Substitutions in a minibinder for a plant UBX domain

The target was the UBX domain of putative plant UBX domain-containing protein 15 from Arabidopsis thaliana. Its site was a surface of strands and adjoining loops.

Target sequence: DRSVVCSISVRFPNGRRKQRKFLKSEPVQLLWSFCYSHMDESDNKAFKLVQAIPGASKTLDYGAEASFDQYGIANSIISVT

Starting binder, 84 residues: SFKQSILEMMRKNLEQAKEMVRAAGGKEKDVEKMSKGHMKAMKRVEDMPEDADEDVLDEALYKAFDEFLAAFAKVVKEVEAAQQ

A model of the two together, with the target as the first chain:
Amino acid sequence: DRSVVCSISVRFPNGRRKQRKFLKSEPVQLLWSFCYSHMDESDNKAFKLVQAIPGASKTLDYGAEASFDQYGIANSIISVT
Amino acid sequence: SFKQSILEMMRKNLEQAKEMVRAAGGKEKDVEKMSKGHMKAMKRVEDMPEDADEDVLDEALYKAFDEFLAAFAKVVKEVEAAQQ
Repeated sequence: DRSVVCSISVRFPNGRRKQRKFLKSEPVQLLWSFCYSHMDESDNKAFKLVQAIPGASKTLDYGAEASFDQYGIANSIISVT
Repeated sequence: SFKQSILEMMRKNLEQAKEMVRAAGGKEKDVEKMSKGHMKAMKRVEDMPEDADEDVLDEALYKAFDEFLAAFAKVVKEVEAAQQ
């Protein structure tokens, strides 16, 4: 179960937090779709996803062709900026 | 369970931070100092009921993470100063 499923916790610009489960094998691009669907439609503009890492922020590459597991963000906290 | 997903996130945060302290030139004593508070927070979550309220667990995660970032920053600053 946990060997194939992961969670991503997302902090949106308005301070709201949402957690979503994904399969580790699913394409990481699904994270962007999830985030886009939870943004206000009046904010119909590009956003960045940033992994909150102690000491550093790592901007996620929108064009990545990888699964959640391959990209290395399974079970991570992500901010939408 | 939701509680276990929270603990997995906390474990990942800890492991990533350990790697960064070591990369900055930290010793194992620095890693332990940086880890102490976060490990206590993880134990508090571990001791919560498996069906604890998701909002309570979520708040515990983010509170622990904010405190951990502060602890990490302090240790890295000390490690970097020692490299001068």

Binder helix 1 lay against target Arg2, Gln19 and Asn75. Helix 3 ran from target Arg17 across Ile77 to the loop at Pro54 and Gly55. All structures and binding outcomes described here were computed, not measured. Each step altered the template, meaning the best design up to that point.

Step 1. Changing serine 5 to leucine, methionine 9 to tryptophan and aspartate 58 to phenylalanine was predicted to impair binding. Ser5 had hydrogen-bonded to target Gln19, Met9 had nestled among target Ser7, Ile8, Ser9, Gln19 and Asn75, and Asp58 had paired with target Arg17. The bulkier variant could not be placed reliably, leaving the cause open.

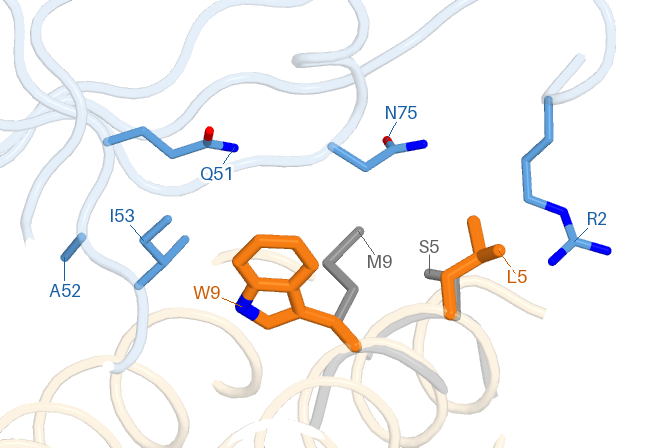
Methionine 9 to tryptophan and serine 5 to leucine (old side chains gray, new orange), with the old binder overlaid on the new pose and target Arg2, Ile53 and Asn75 in blue. In every panel, a dashed line is a polar contact in that particular model; the description keeps to bonds found in a majority of the models.

Step 2. A lone substitution in helix 1, isoleucine 6 to leucine, gave a design predicted to bind worse. Ile6 had only grazed target Gln19, and the variant's pose was uncertain, so the contacts did not explain the result.

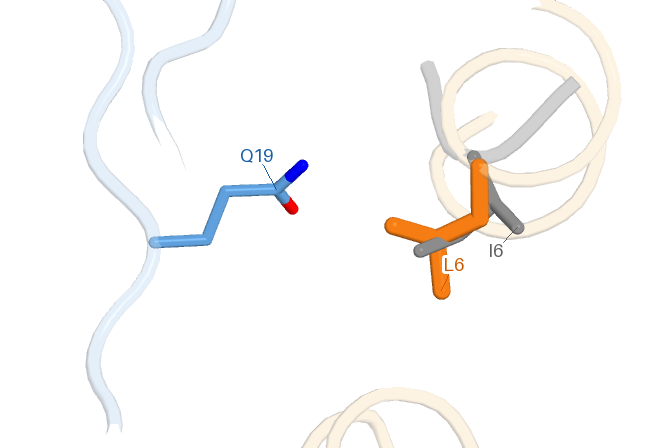
Isoleucine 6 to leucine, with target Gln19.

Step 3. Lysine 12 to arginine, tyrosine 62 to aspartate and phenylalanine 72 to valine were together predicted to impair binding. Lys12 had hydrogen-bonded to target Ser76 and the backbone of Gly72 and Ala74. Tyr62 had hydrogen-bonded to target Ser9 and rested on Arg11, Arg17 and Ile77, while binder Phe72 had covered target Pro54 and Gly55. No dependable pose emerged to show which contacts survived.

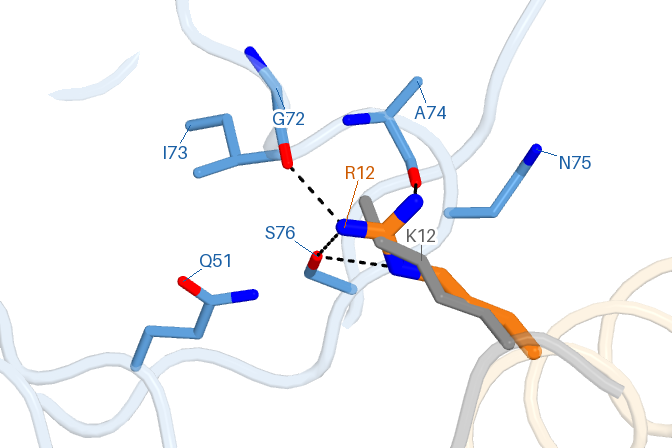
Lysine 12 to arginine, with target Gly72 through Ser76.

Step 4. With glutamine 4 to glutamate and phenylalanine 65 to histidine, the design was predicted to bind worse. Gln4 had hardly reached target Arg2, whereas Phe65 had pressed against target Ala52 and Ile77. A more polar ring may have suited that nonpolar patch poorly, though the pose was unreliable and the substitutions were not separated.

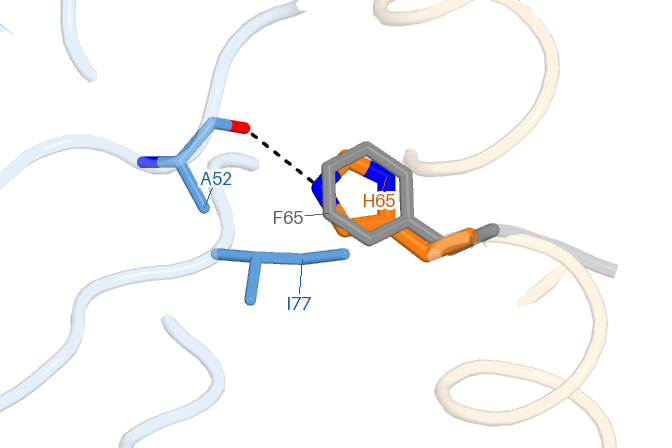
Phenylalanine 65 to histidine, with target Ala52 and Ile77.

Step 5. Glutamate 8 to tryptophan, paired with methionine 9 to leucine, was predicted to impair binding. Tryptophan could not reproduce the salt bridge from Glu8 to target Arg2, and branched leucine may have fitted the target's strands less well than flexible methionine. Without a trustworthy pose, both explanations remained tentative.

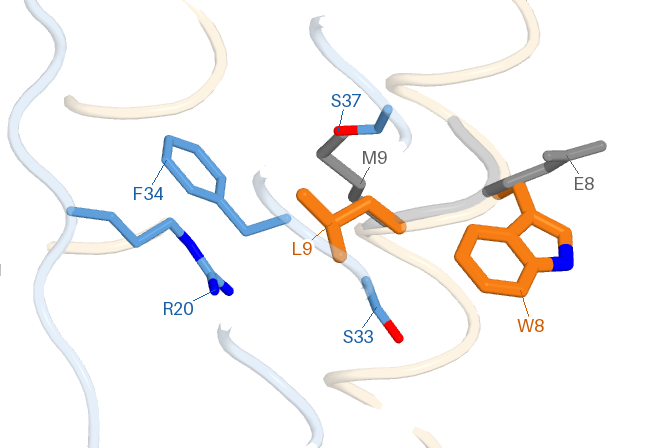
Methionine 9 to leucine and glutamate 8 to tryptophan, with the old binder overlaid on the new pose and target Arg20, Ser33, Phe34 and Ser37 drawn.

Step 6. A variant carrying isoleucine 6 to asparagine, lysine 12 to tyrosine and phenylalanine 72 to isoleucine was predicted to bind worse. Its placement was uncertain. Tyrosine probably could not match the hydrogen bonds from Lys12 to target Gly72, Ala74 and Ser76, although the substitutions near target Gln19 and Pro54 may have contributed. The starting design remained the template.

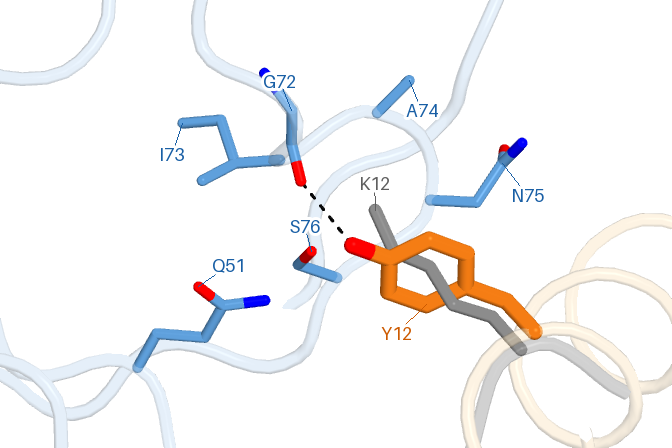
Lysine 12 to tyrosine, with target Gly72 through Ser76.

Step 7. Serine 5 to aspartate and alanine 17 to glycine were predicted to improve binding greatly. Position 5 traded a hydrogen bond to target Gln19 for salt bridges to target Arg2 and Lys21, and binder Ser1 and Gln4 also engaged that arginine. Gly17 largely withdrew from target Pro54, and binder Met9 and Met20 lost some packing. A carboxylate between two positive groups seemed the likelier cause, though it was not tested alone. This design became the template.

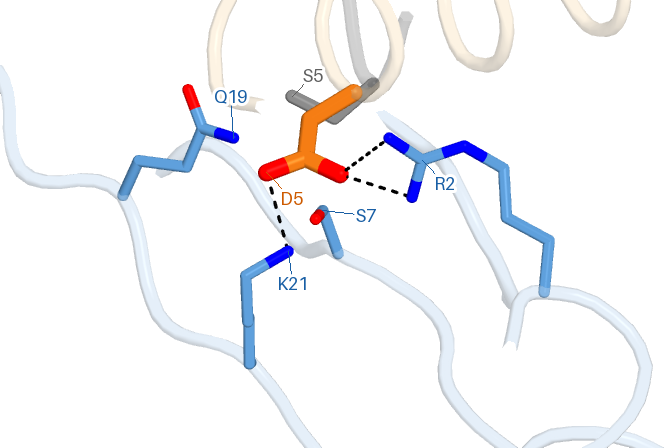
Serine 5 to aspartate, with target Arg2, Ser7, Gln19 and Lys21.

Step 8. Glutamate 8 to alanine and leucine 69 to serine left predicted binding about the same. Ala8 gave up packing against target Arg2 and only brushed Asn75. Ser69 stayed against target Pro54 and added a hydrogen bond to the Gly55 backbone. Gains and losses may have cancelled, and neither substitution was kept.

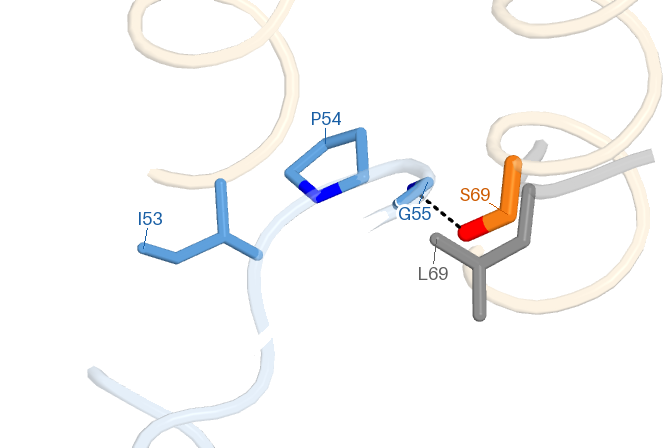
Leucine 69 to serine, with target Ile53, Pro54 and Gly55.

Step 9. After aspartate 5 to glutamate, alanine 71 to phenylalanine and phenylalanine 72 to valine, the design was predicted to bind far worse. No credible pose remained. Longer glutamate might have misaligned the salt bridges to target Arg2 and Lys21. Ala71 had made no steady target contact, so a large ring there might have disturbed the binder itself.

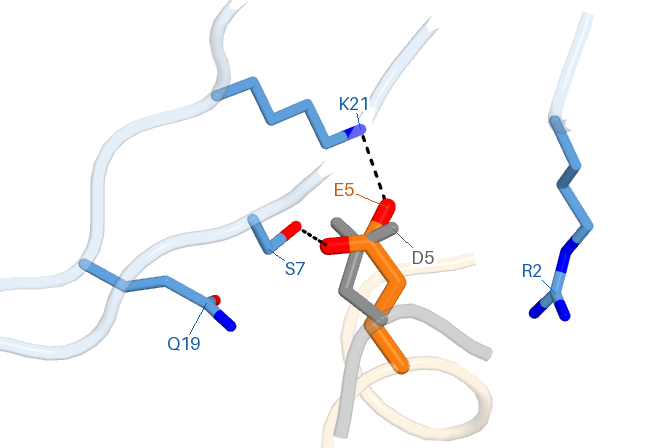
Aspartate 5 to glutamate, with target Arg2, Ser7, Gln19 and Lys21.

Step 10. Glutamine 4 to glutamate and tyrosine 62 to aspartate were predicted to impair binding severely. Glu4 still lay against target Arg2. Asp62 formed salt bridges with target Arg11 and Arg17 but lost the tyrosine's contacts with Ser9 and Ile77, while binder Asp58 and Glu59 let go of target Arg17. Here, new charge pairs apparently did not make up for the losses.

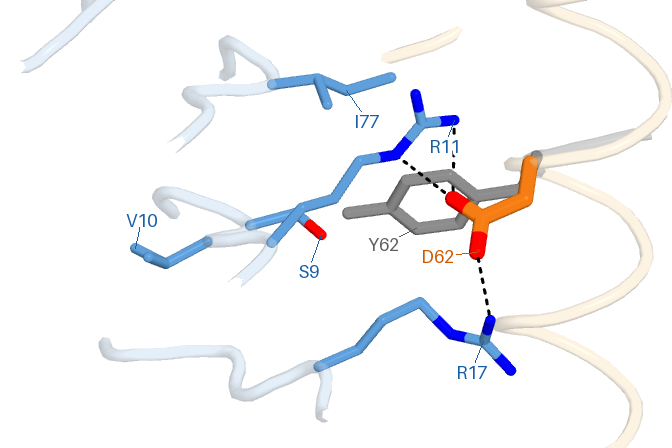
Tyrosine 62 to aspartate, with target Ser9, Arg11, Arg17 and Ile77.

Step 11. Combining glutamate 59 to aspartate, leucine 69 to serine and alanine 73 to lysine was predicted to improve binding slightly. Asp59 kept the salt bridge to target Arg17. Ser69 hydrogen-bonded to the backbone of target Gly55, and Lys73 reached that glycine where alanine had not. Fuller contact with this loop may have helped, and all three substitutions entered the template.

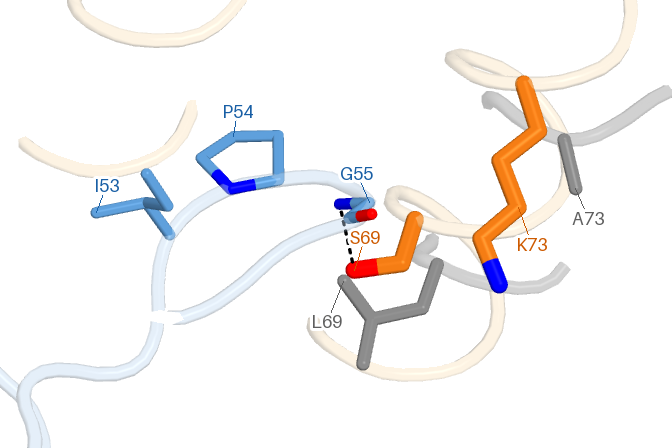
Leucine 69 to serine and alanine 73 to lysine, with target Ile53, Pro54 and Gly55.

Step 12. With phenylalanine 72 to valine alone, the design was predicted to bind slightly better. Valine still touched target Pro54 and Gly55, while binder Ser69 settled against the proline and binder Met20 shifted onto target Ile53 and Ala56. The smaller side chain perhaps let the loop sit more comfortably. It was kept, and the result suggested that other substitutions had caused the losses in steps 3 and 9.

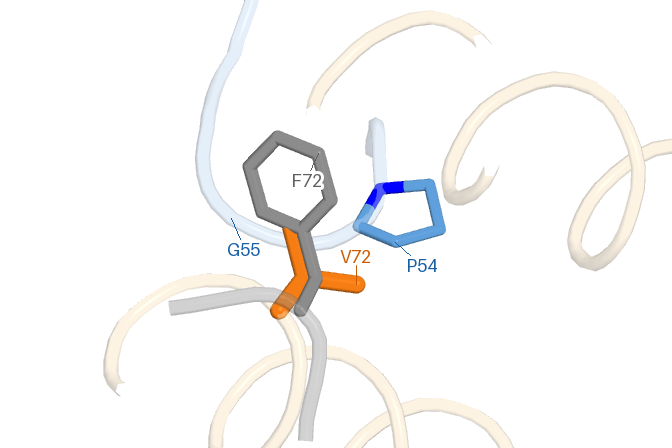
Phenylalanine 72 to valine, with target Pro54 and Gly55.

Step 13. Predicted binding was essentially unchanged by lysine 12 to arginine, tyrosine 62 to aspartate and phenylalanine 65 to tyrosine. Arg12 preserved the lysine's hydrogen bonds and added packing against target Ile73 and Ala74. Tyr65 gained a hydrogen bond to the backbone of target Ile53. These additions may have offset Asp62 again losing target Ser9 and Ile77. The template stood.

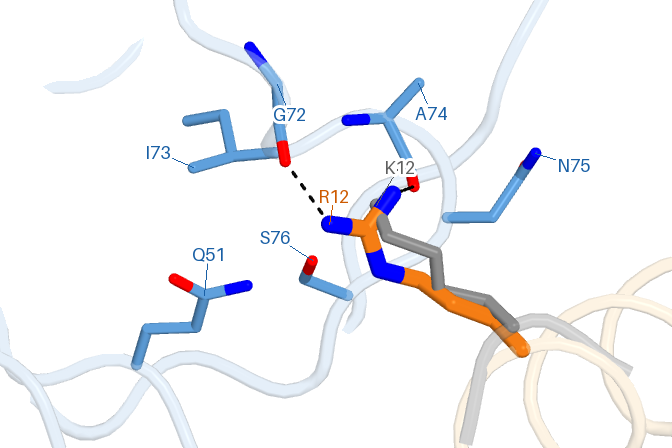
Lysine 12 to arginine, with target Gly72 through Ser76.

Step 14. A design with glutamine 4 to aspartate and lysine 73 to tyrosine was predicted to bind about as well as the template. Asp4 only skimmed target Arg2, as Tyr73 did target Gly55, suggesting that the former packing at these edges mattered little. Neither was adopted.

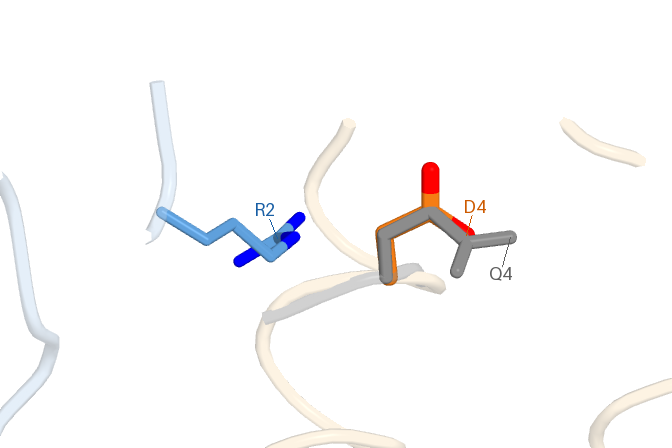
Glutamine 4 to aspartate, with target Arg2.

Step 15. Glutamine 4 to asparagine, methionine 20 to valine and lysine 73 to leucine made little difference to predicted binding. Shorter Val20 scarcely reached target Ile53 and Ala56, while Leu73 still met target Gly55. Target Arg2 left binder positions 4 and 5 and paired with binder Glu8, which perhaps compensated despite the like charge of binder Arg11 nearby. The template was retained.

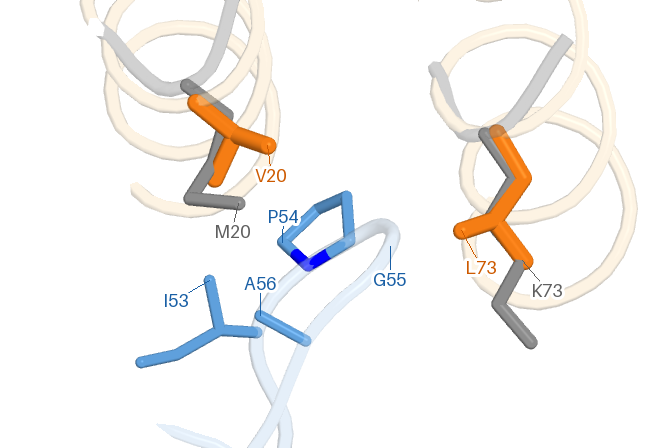
Methionine 20 to valine and lysine 73 to leucine, with target Ile53 through Ala56.

The best design came from step 12 and was predicted to bind far better than the start. Its new residues were Asp5, Gly17, Asp59, Ser69, Val72 and Lys73.

Final sequence: SFKQDILEMMRKNLEQGKEMVRAAGGKEKDVEKMSKGHMKAMKRVEDMPEDADEDVLDDALYKAFDEFSAAVKKVVKEVEAAQQ

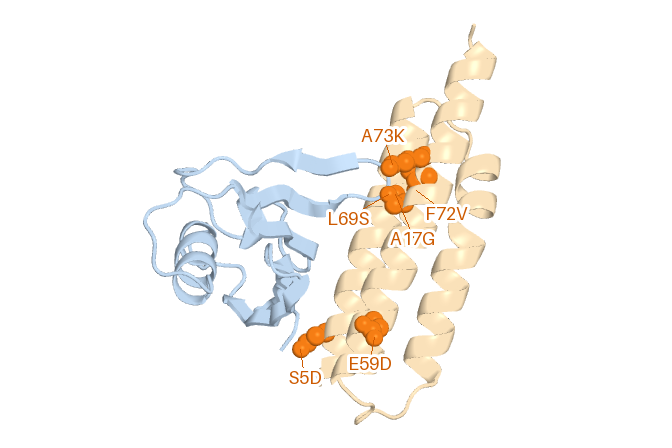
The final complex, with the target pale blue, the binder pale orange and side chains that differ from the start as orange spheres.

On helix 1, the predictions favored aspartate at position 5 between target Arg2 and Lys21, methionine at 9 against the strands, and a long positive side chain at 12 donating hydrogen bonds to the target's Gly72 loop. On helix 3, they favored acidic residues at 58 and 59 beside target Arg17, tyrosine at 62 over target Ser9 and Ile77, and phenylalanine, or perhaps tyrosine, at 65. Against target Pro54 and Gly55, they leaned toward a small hydrogen-bonding residue at 69 and a compact nonpolar one at 72.

Binder positions 4, 20 and 73 appeared tolerant. The predictions argued against leucine at 6 and, less certainly because the substitutions came in groups, against replacing binder Asp5 or Met9, putting tyrosine at 12, histidine at 65 or phenylalanine at 71, or removing the Tyr62 ring without compensating contacts.